# Side-chain changes in a minibinder against a bacterial PAS domain-containing protein

The starting design was a 91-residue minibinder that laid its four-stranded sheet against a bacterial PAS domain-containing protein, covering several strands and part of a neighbouring helix.

Target sequence: MDKHEHRAELVSGFLKEQKEIFDLSDQGIYAFLDDDCRVCNSKFAKMLGYDSPEEWFKVNVKGAFPSVFLANKSQQTLVNAYQRAIEKGVGSTIEVTWKKKSGGDVDTTVILVPVAYQGHTFALHFVS

Starting binder: MKNKPKYVIVNVGESSHTLGKKISELKNEKVLEKVEEILKEIKPGKEASVHFIFENEKVLTFKSDKLEEVKEEVKKLMEKIKKEVEKVAKQ

Predicted structure:
Amino acid sequence: MDKHEHRAELVSGFLKEQKEIFDLSDQGIYAFLDDDCRVCNSKFAKMLGYDSPEEWFKVNVKGAFPSVFLANKSQQTLVNAYQRAIEKGVGSTIEVTWKKKSGGDVDTTVILVPVAYQGHTFALHFVS
Amino acid sequence: MKNKPKYVIVNVGESSHTLGKKISELKNEKVLEKVEEILKEIKPGKEASVHFIFENEKVLTFKSDKLEEVKEEVKKLMEKIKKEVEKVAKQ
Repeated sequence: MDKHEHRAELVSGFLKEQKEIFDLSDQGIYAFLDDDCRVCNSKFAKMLGYDSPEEWFKVNVKGAFPSVFLANKSQQTLVNAYQRAIEKGVGSTIEVTWKKKSGGDVDTTVILVPVAYQGHTFALHFVS
Repeated sequence: MKNKPKYVIVNVGESSHTLGKKISELKNEKVLEKVEEILKEIKPGKEASVHFIFENEKVLTFKSDKLEEVKEEVKKLMEKIKKEVEKVAKQ
């Protein structure tokens, strides 16, 4: 199985397992394995000014998700929480400022937890 | 209730279980029962972690390669929450 087909199957399967949270949460939700394997709910996309989760996913991150989506002050904060989740298996609550599509900022609280799926660890984010 | 769990995520080896459907409406003993049922599926030598996500936007992680340590920490948390609920109810 080539890498792109495997990642598409991983994202689709992960979303199917977590669909209740994605659809029914009062928070923005996104899951991240890597720049090409990510998915969010409608609330998160709209929070950042995107019309849909699909539009959000199609943003070219150029291999650098944090620099595209986060204000400078929050990039290392998110990277550190991601590393704790992936390397130590520990969830975190952090404060993150996002860049909106329109160019403004939005301040949020993010709960980030590791979630195992088919031998991979996704970072699942709850954003308020 | 500020310490009421909103979601519980249990990672077991290469997979996970998520408890999010109306978990805040369940009695704490029922939540503990569901978590313990999932933890019974852990094979010896596998690491487990339990992440409690609370309505006040906090998260607690209990993680160990010793299943009984995870079970004990979860049990302690649920008893603490139960005592808080009972204390308020006795006013």

In the middle of the interface, binder I9, H51 and I53 covered a hydrophobic patch formed by target I111, V113, P114, V115 and F126. Binder N11, E14 and S16 hydrogen-bonded to the target backbone between P114 and G119. On one flank, binder Y7 and T18 met the target helix at I21, while the binder's fourth strand ran along target K88 to T93.

All structures and binding effects here, however plausible, were computed rather than measured. Each step was built on and compared with the best design so far, called the reference.

## Step 1: K58->M

Binder K58, on the fourth strand, only grazed target T93 and I111. Carrying K58->M, the binder was predicted to bind about as well as the reference. Methionine made the same marginal contacts, suggesting that this side chain contributed little. The change was not kept.

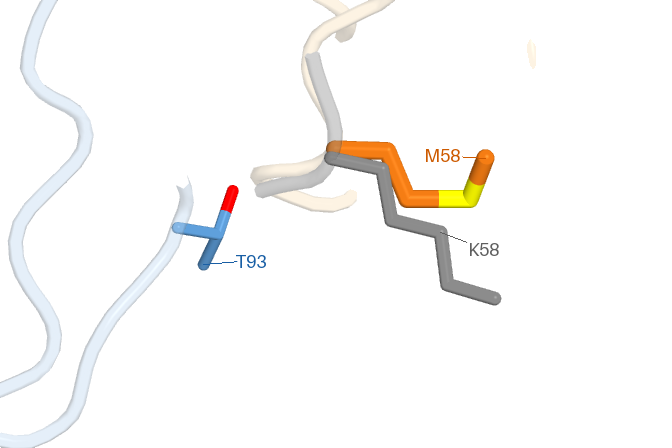
Binder K58->M near target T93, with the old side chain in gray, the new one in orange and the target in blue. Each close-up shows one of several predicted models, with close polar atoms joined by dashes; the text counts only contacts that most of the models share.

## Step 2: H51->T

Binder H51, on the third strand, rested against target V113 and P114. Once H51->T was made, the modelled interaction was undermined. Threonine held on to V113 but not P114, probably because it lacks the reach and flat face of the ring. H51 stayed.

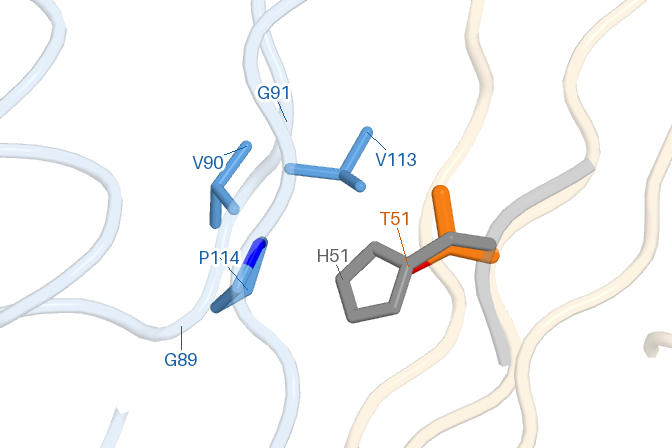
Binder H51->T with target G89, V90, G91, V113 and P114.

## Step 3: N11->D

Binder N11, on the first strand, hydrogen-bonded to the backbone of target P114 and A116 and lay against V115 and A116. What N11->D produced was weaker predicted binding, so it was dropped.

Aspartate hardly engaged those residues. Binder H51 gained a hydrogen bond to target P114, but bonds from binder E14 to target G119 and from binder S16 to target A116 disappeared. Aspartate lacks the amide NH2 that can donate to backbone carbonyls, which likely loosened this whole edge.

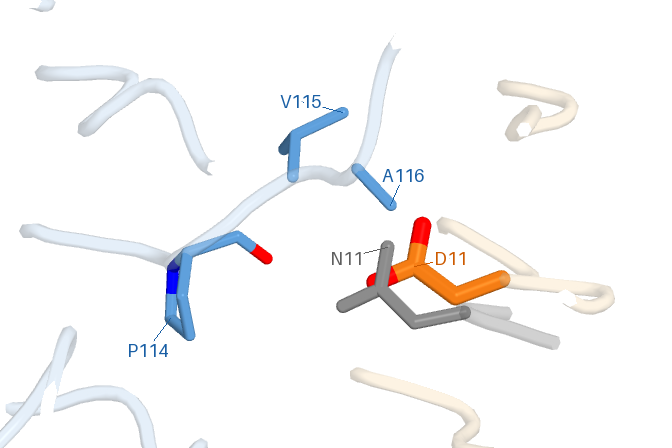
Binder N11->D with target P114, V115 and A116.

## Step 4: S15->N

Binder S15, on the second strand, just brushed target A116. The prediction marked S15->N as affinity-enhancing, and this design became the reference.

Asparagine hydrogen-bonded to the backbone of target Q118, and binder E14 gained a main-chain bond with target Y117. The longer amide apparently reached a backbone group that serine could not.

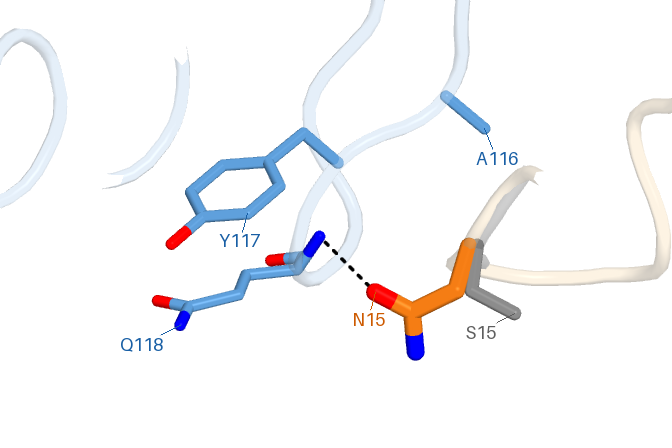
Binder S15->N with target A116, Y117 and Q118.

## Step 5: Y7->H

Binder Y7, on the first strand, sat against target I21 and F126. With Y7->H, the binder was impaired in predicted binding. Histidine touched the same partners, and binder K21 even gained contact with target E20, so the contacts alone did not explain the loss. A smaller, more polar ring may cover this greasy spot less well. Y7 was retained.

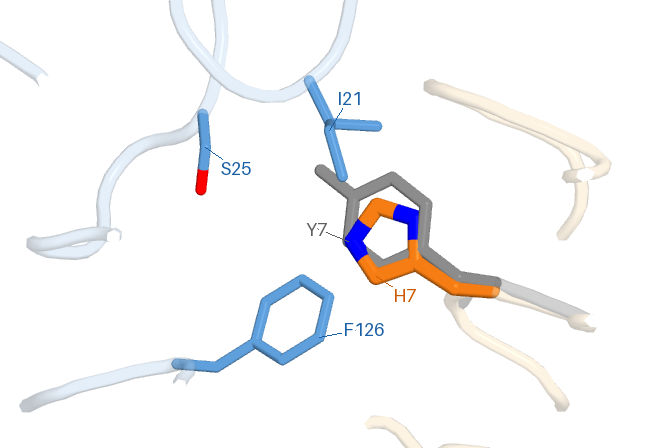
Binder Y7->H with target I21, S25 and F126.

## Step 6: T61->S

Binder T61, on the fourth strand, touched target V90 and hydrogen-bonded to the G91 backbone. After T61->S, the computed interaction was about as strong as in the reference. Serine preserved these contacts, suggesting that threonine's methyl group was dispensable. With no gain, T61 remained.

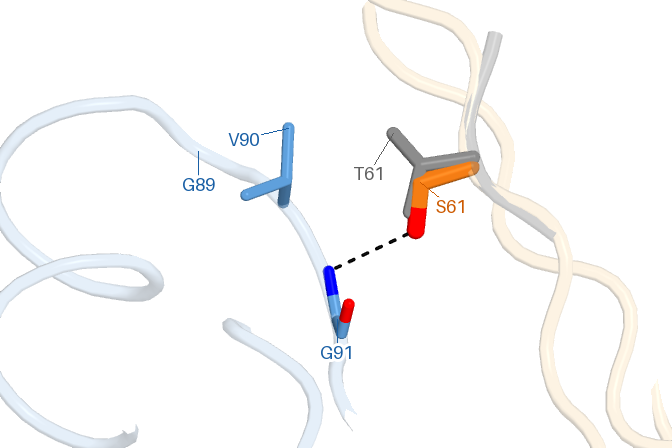
Binder T61->S with target G89, V90 and G91.

## Step 7: I9->V

Binder I9, on the first strand, pressed against target V115. I9->V gave weaker modelled binding and was discarded. Valine only skimmed target V113, P114 and V115. Losing a carbon probably left the centre underpacked, and new contacts elsewhere, including a hydrogen bond from binder Y7 to target S25, did not compensate.

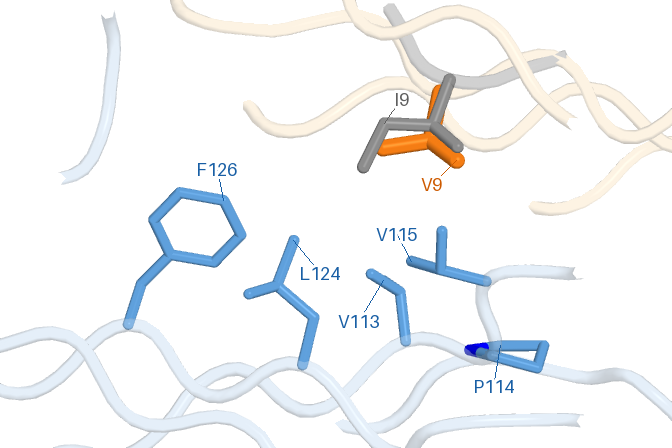
Binder I9->V with target V113, P114, V115, L124 and F126.

## Step 8: T18->H

Binder T18, on the second strand, hydrogen-bonded to target Q18 and leaned on target I21. T18->H came out as affinity-reducing in the prediction. Histidine kept the I21 contact but lost the hydrogen bond, plausibly because its ring nitrogens could not sit where the short hydroxyl had. T18 stayed.

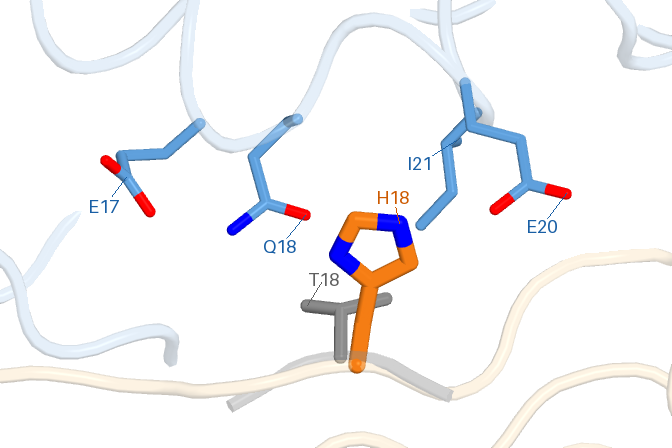
Binder T18->H with target E17, Q18, E20 and I21.

## Step 9: K21->P and I42->V

Binder K21, in the first helix, lightly touched target E20 and L24, while binder I42, in a loop, had no lasting target contact. Carrying both changes, the binder was improved in predicted binding and became the reference.

Proline settled against target I21 and L24, and binder V42 still made no consistent contact. Binder Y7 gained a hydrogen bond to target S25, and binder I9 added contacts with target V113 and F126. A compact nonpolar ring may suit this helix face better than a flexible lysine, but neither change was tested alone, so the credit belongs to the pair.

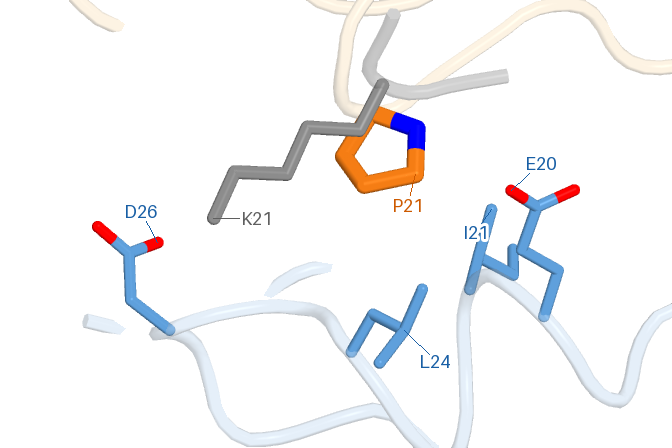
Binder K21->P with target E20, I21, L24 and D26.

## Step 10: S24->A and T61->S

Binder S24, in the first helix, had no stable target partner, and binder T61 still met target V90 and G91. Once both changes were made, the modelled interaction was essentially preserved. Alanine found no partner either, and serine again reproduced threonine's contacts. Neither was carried forward.

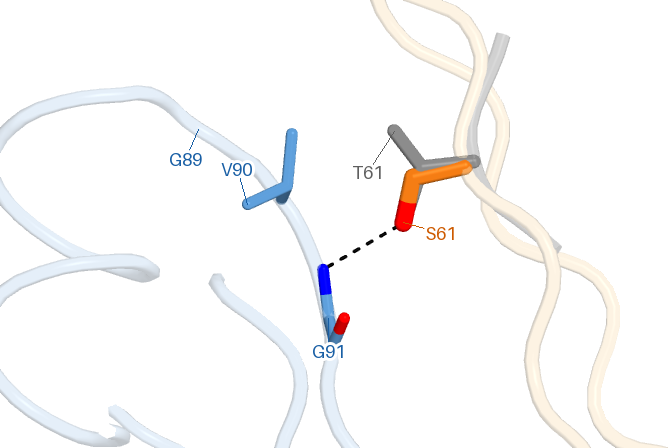
Binder T61->S beside target G89, V90 and G91.

## Step 11: K71->E

Binder K71, in the third helix, lay away from the interface. What K71->E produced was tighter predicted binding, and it joined the reference.

Glutamate made no persistent target contact either, so the contacts offered no explanation. Reversing a charge could alter long-range electrostatics or the binder's own stability, but that is conjecture.

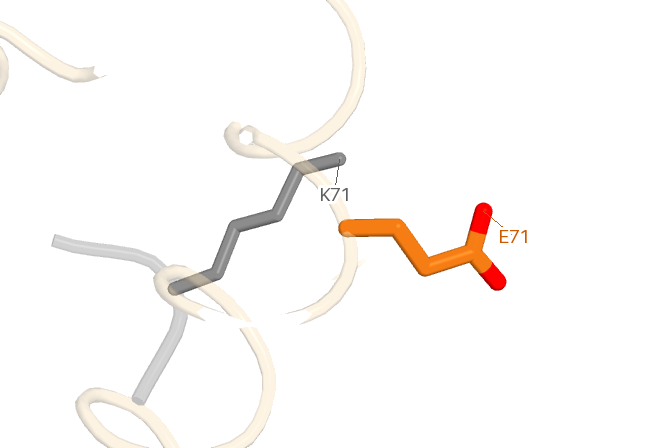
Binder K71->E, with the earlier binder overlaid on the new pose and no target residue near enough to draw.

## Step 12: H51->T

In the updated reference, binder H51 still lay against target V113 and P114. The computed verdict on H51->T was reduced affinity, and it was rejected. Threonine again missed P114, and this time binder E57 and V59 also lost contact with target T109 and S92, respectively. The same result in a different background supported the idea that this position needs reach.

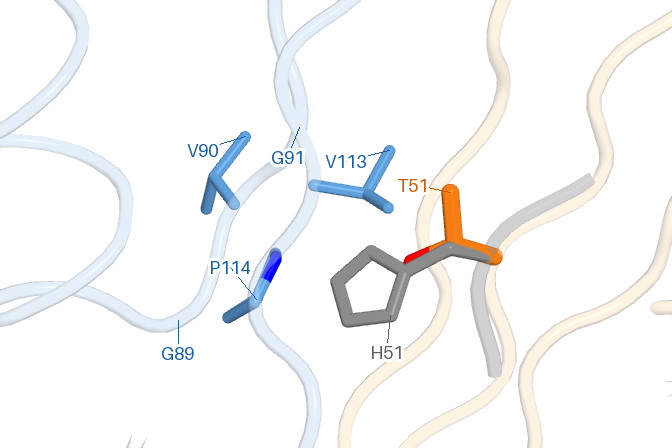
Binder H51->T beside target G89, V90, G91, V113 and P114.

## Step 13: E14->D

Binder E14, in the loop between the first two strands, paired its backbone with target Q118 and G119 and rested on G119. With E14->D, predicted binding was practically unchanged. Aspartate kept those contacts and also made a backbone bond with target Y117. Since these bonds used the main chain, side-chain length probably mattered little. The reference kept E14.

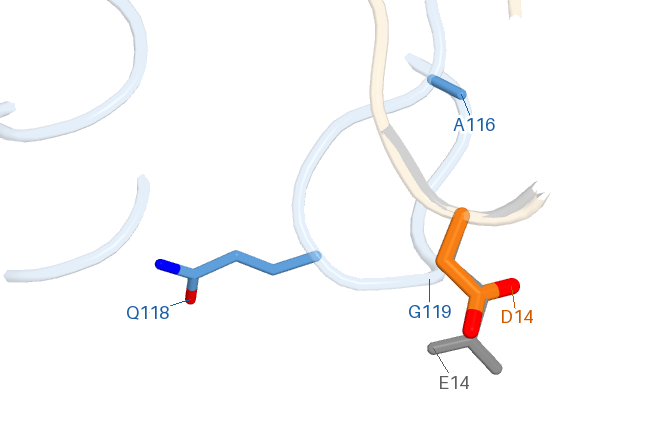
Binder E14->D with target A116, Q118 and G119.

## Step 14: T61->S and K63->V

On the fourth strand, binder T61 contacted target V90 and G91, and binder K63 hydrogen-bonded to the backbone of target K88. With both changes in place, the computed interaction stayed near the reference level. Serine behaved as before, while valine gave up the K88 bond and touched target G89. That bond was apparently minor or replaceable. The pair was not adopted.

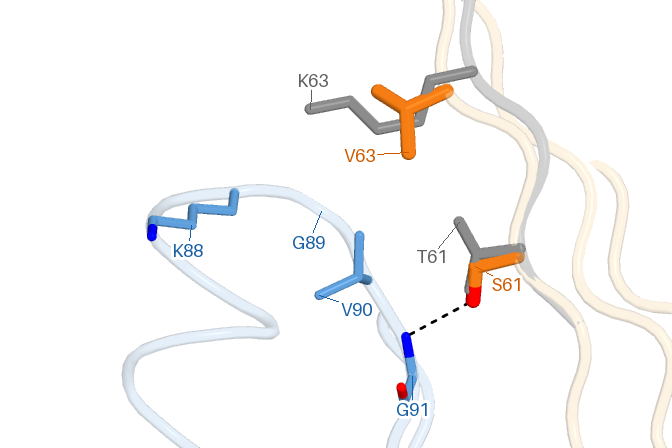
Binder T61->S and K63->V with target K88, G89, V90 and G91.

## Step 15: N11->F

Binder N11 still bonded to the backbone of target P114 and A116 while touching V115. N11->F led to weaker predicted binding and was set aside.

Phenylalanine lay against the same stretch without hydrogen-bonding to it. Binder E14 lost its backbone pairing with target Q118 and G119, and binder I9 lost contact with target V113. Taken with N11->D, this suggested that neither similar shape nor hydrophobic bulk could replace the amide's hydrogen bonding.

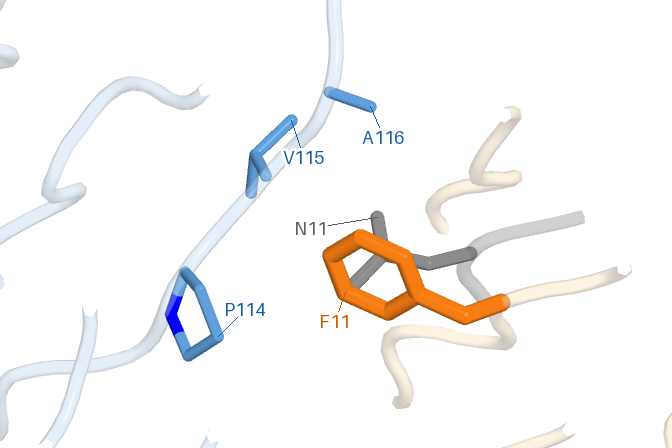
Binder N11->F with target P114, V115 and A116.

## Step 16: K63->N

Binder K63 reached from the fourth strand to hydrogen-bond with the backbone of target K88. K63->N was predicted to be roughly affinity-neutral. Asparagine bonded to the backbone of target G89 instead, likely an even trade at a tolerant rim position. K63 remained.

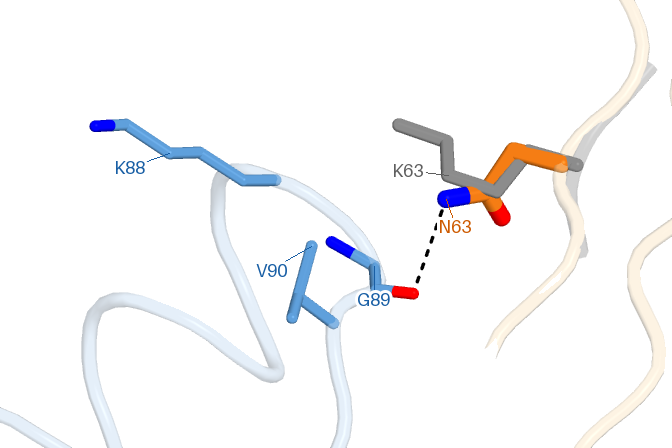
Binder K63->N with target K88, G89 and V90.

## The final design

The best design was the reference from step 11, carrying S15->N, K21->P, I42->V and K71->E. It was predicted to bind far better than the start, and its interface was modelled with confidence.

Final binder: MKNKPKYVIVNVGENSHTLGPKISELKNEKVLEKVEEILKEVKPGKEASVHFIFENEKVLTFKSDKLEEVEEEVKKLMEKIKKEVEKVAKQ

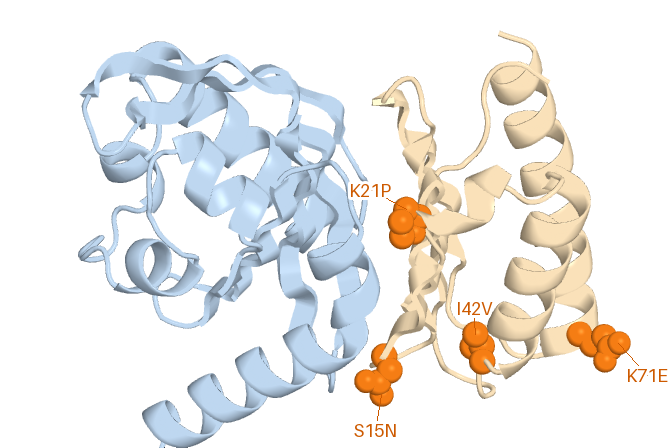
The final complex, with the target in pale blue, the binder in pale orange and side chains that differ from the start as orange spheres.

## What this target wants from a binder

The predictions favored full coverage of the target's hydrophobic surface: tyrosine at binder position 7 against target I21 and F126, isoleucine at 9 against V113 and V115, and histidine at 51 against V113 and P114. The smaller replacement tried at each was disfavored. Binder I53 shared this patch and binder K6 formed a salt bridge with target D26, though neither was varied.

Around that centre, they favored well-placed neutral hydrogen-bonding groups: asparagines at binder 11 and 15 for the target backbone from P114 to Q118, and threonine at 18 for target Q18. They also favored binder P21 together with V42, and E71 for reasons unclear. Binder positions 14, 24, 58, 61 and 63 tolerated the changes tried, without benefit.

By these predictions, the things to avoid were trimming the central side chains, putting histidine at binder 18, and swapping the amide at binder 11 for an acid or an aromatic ring, either of which also disrupted the neighbouring backbone pairing.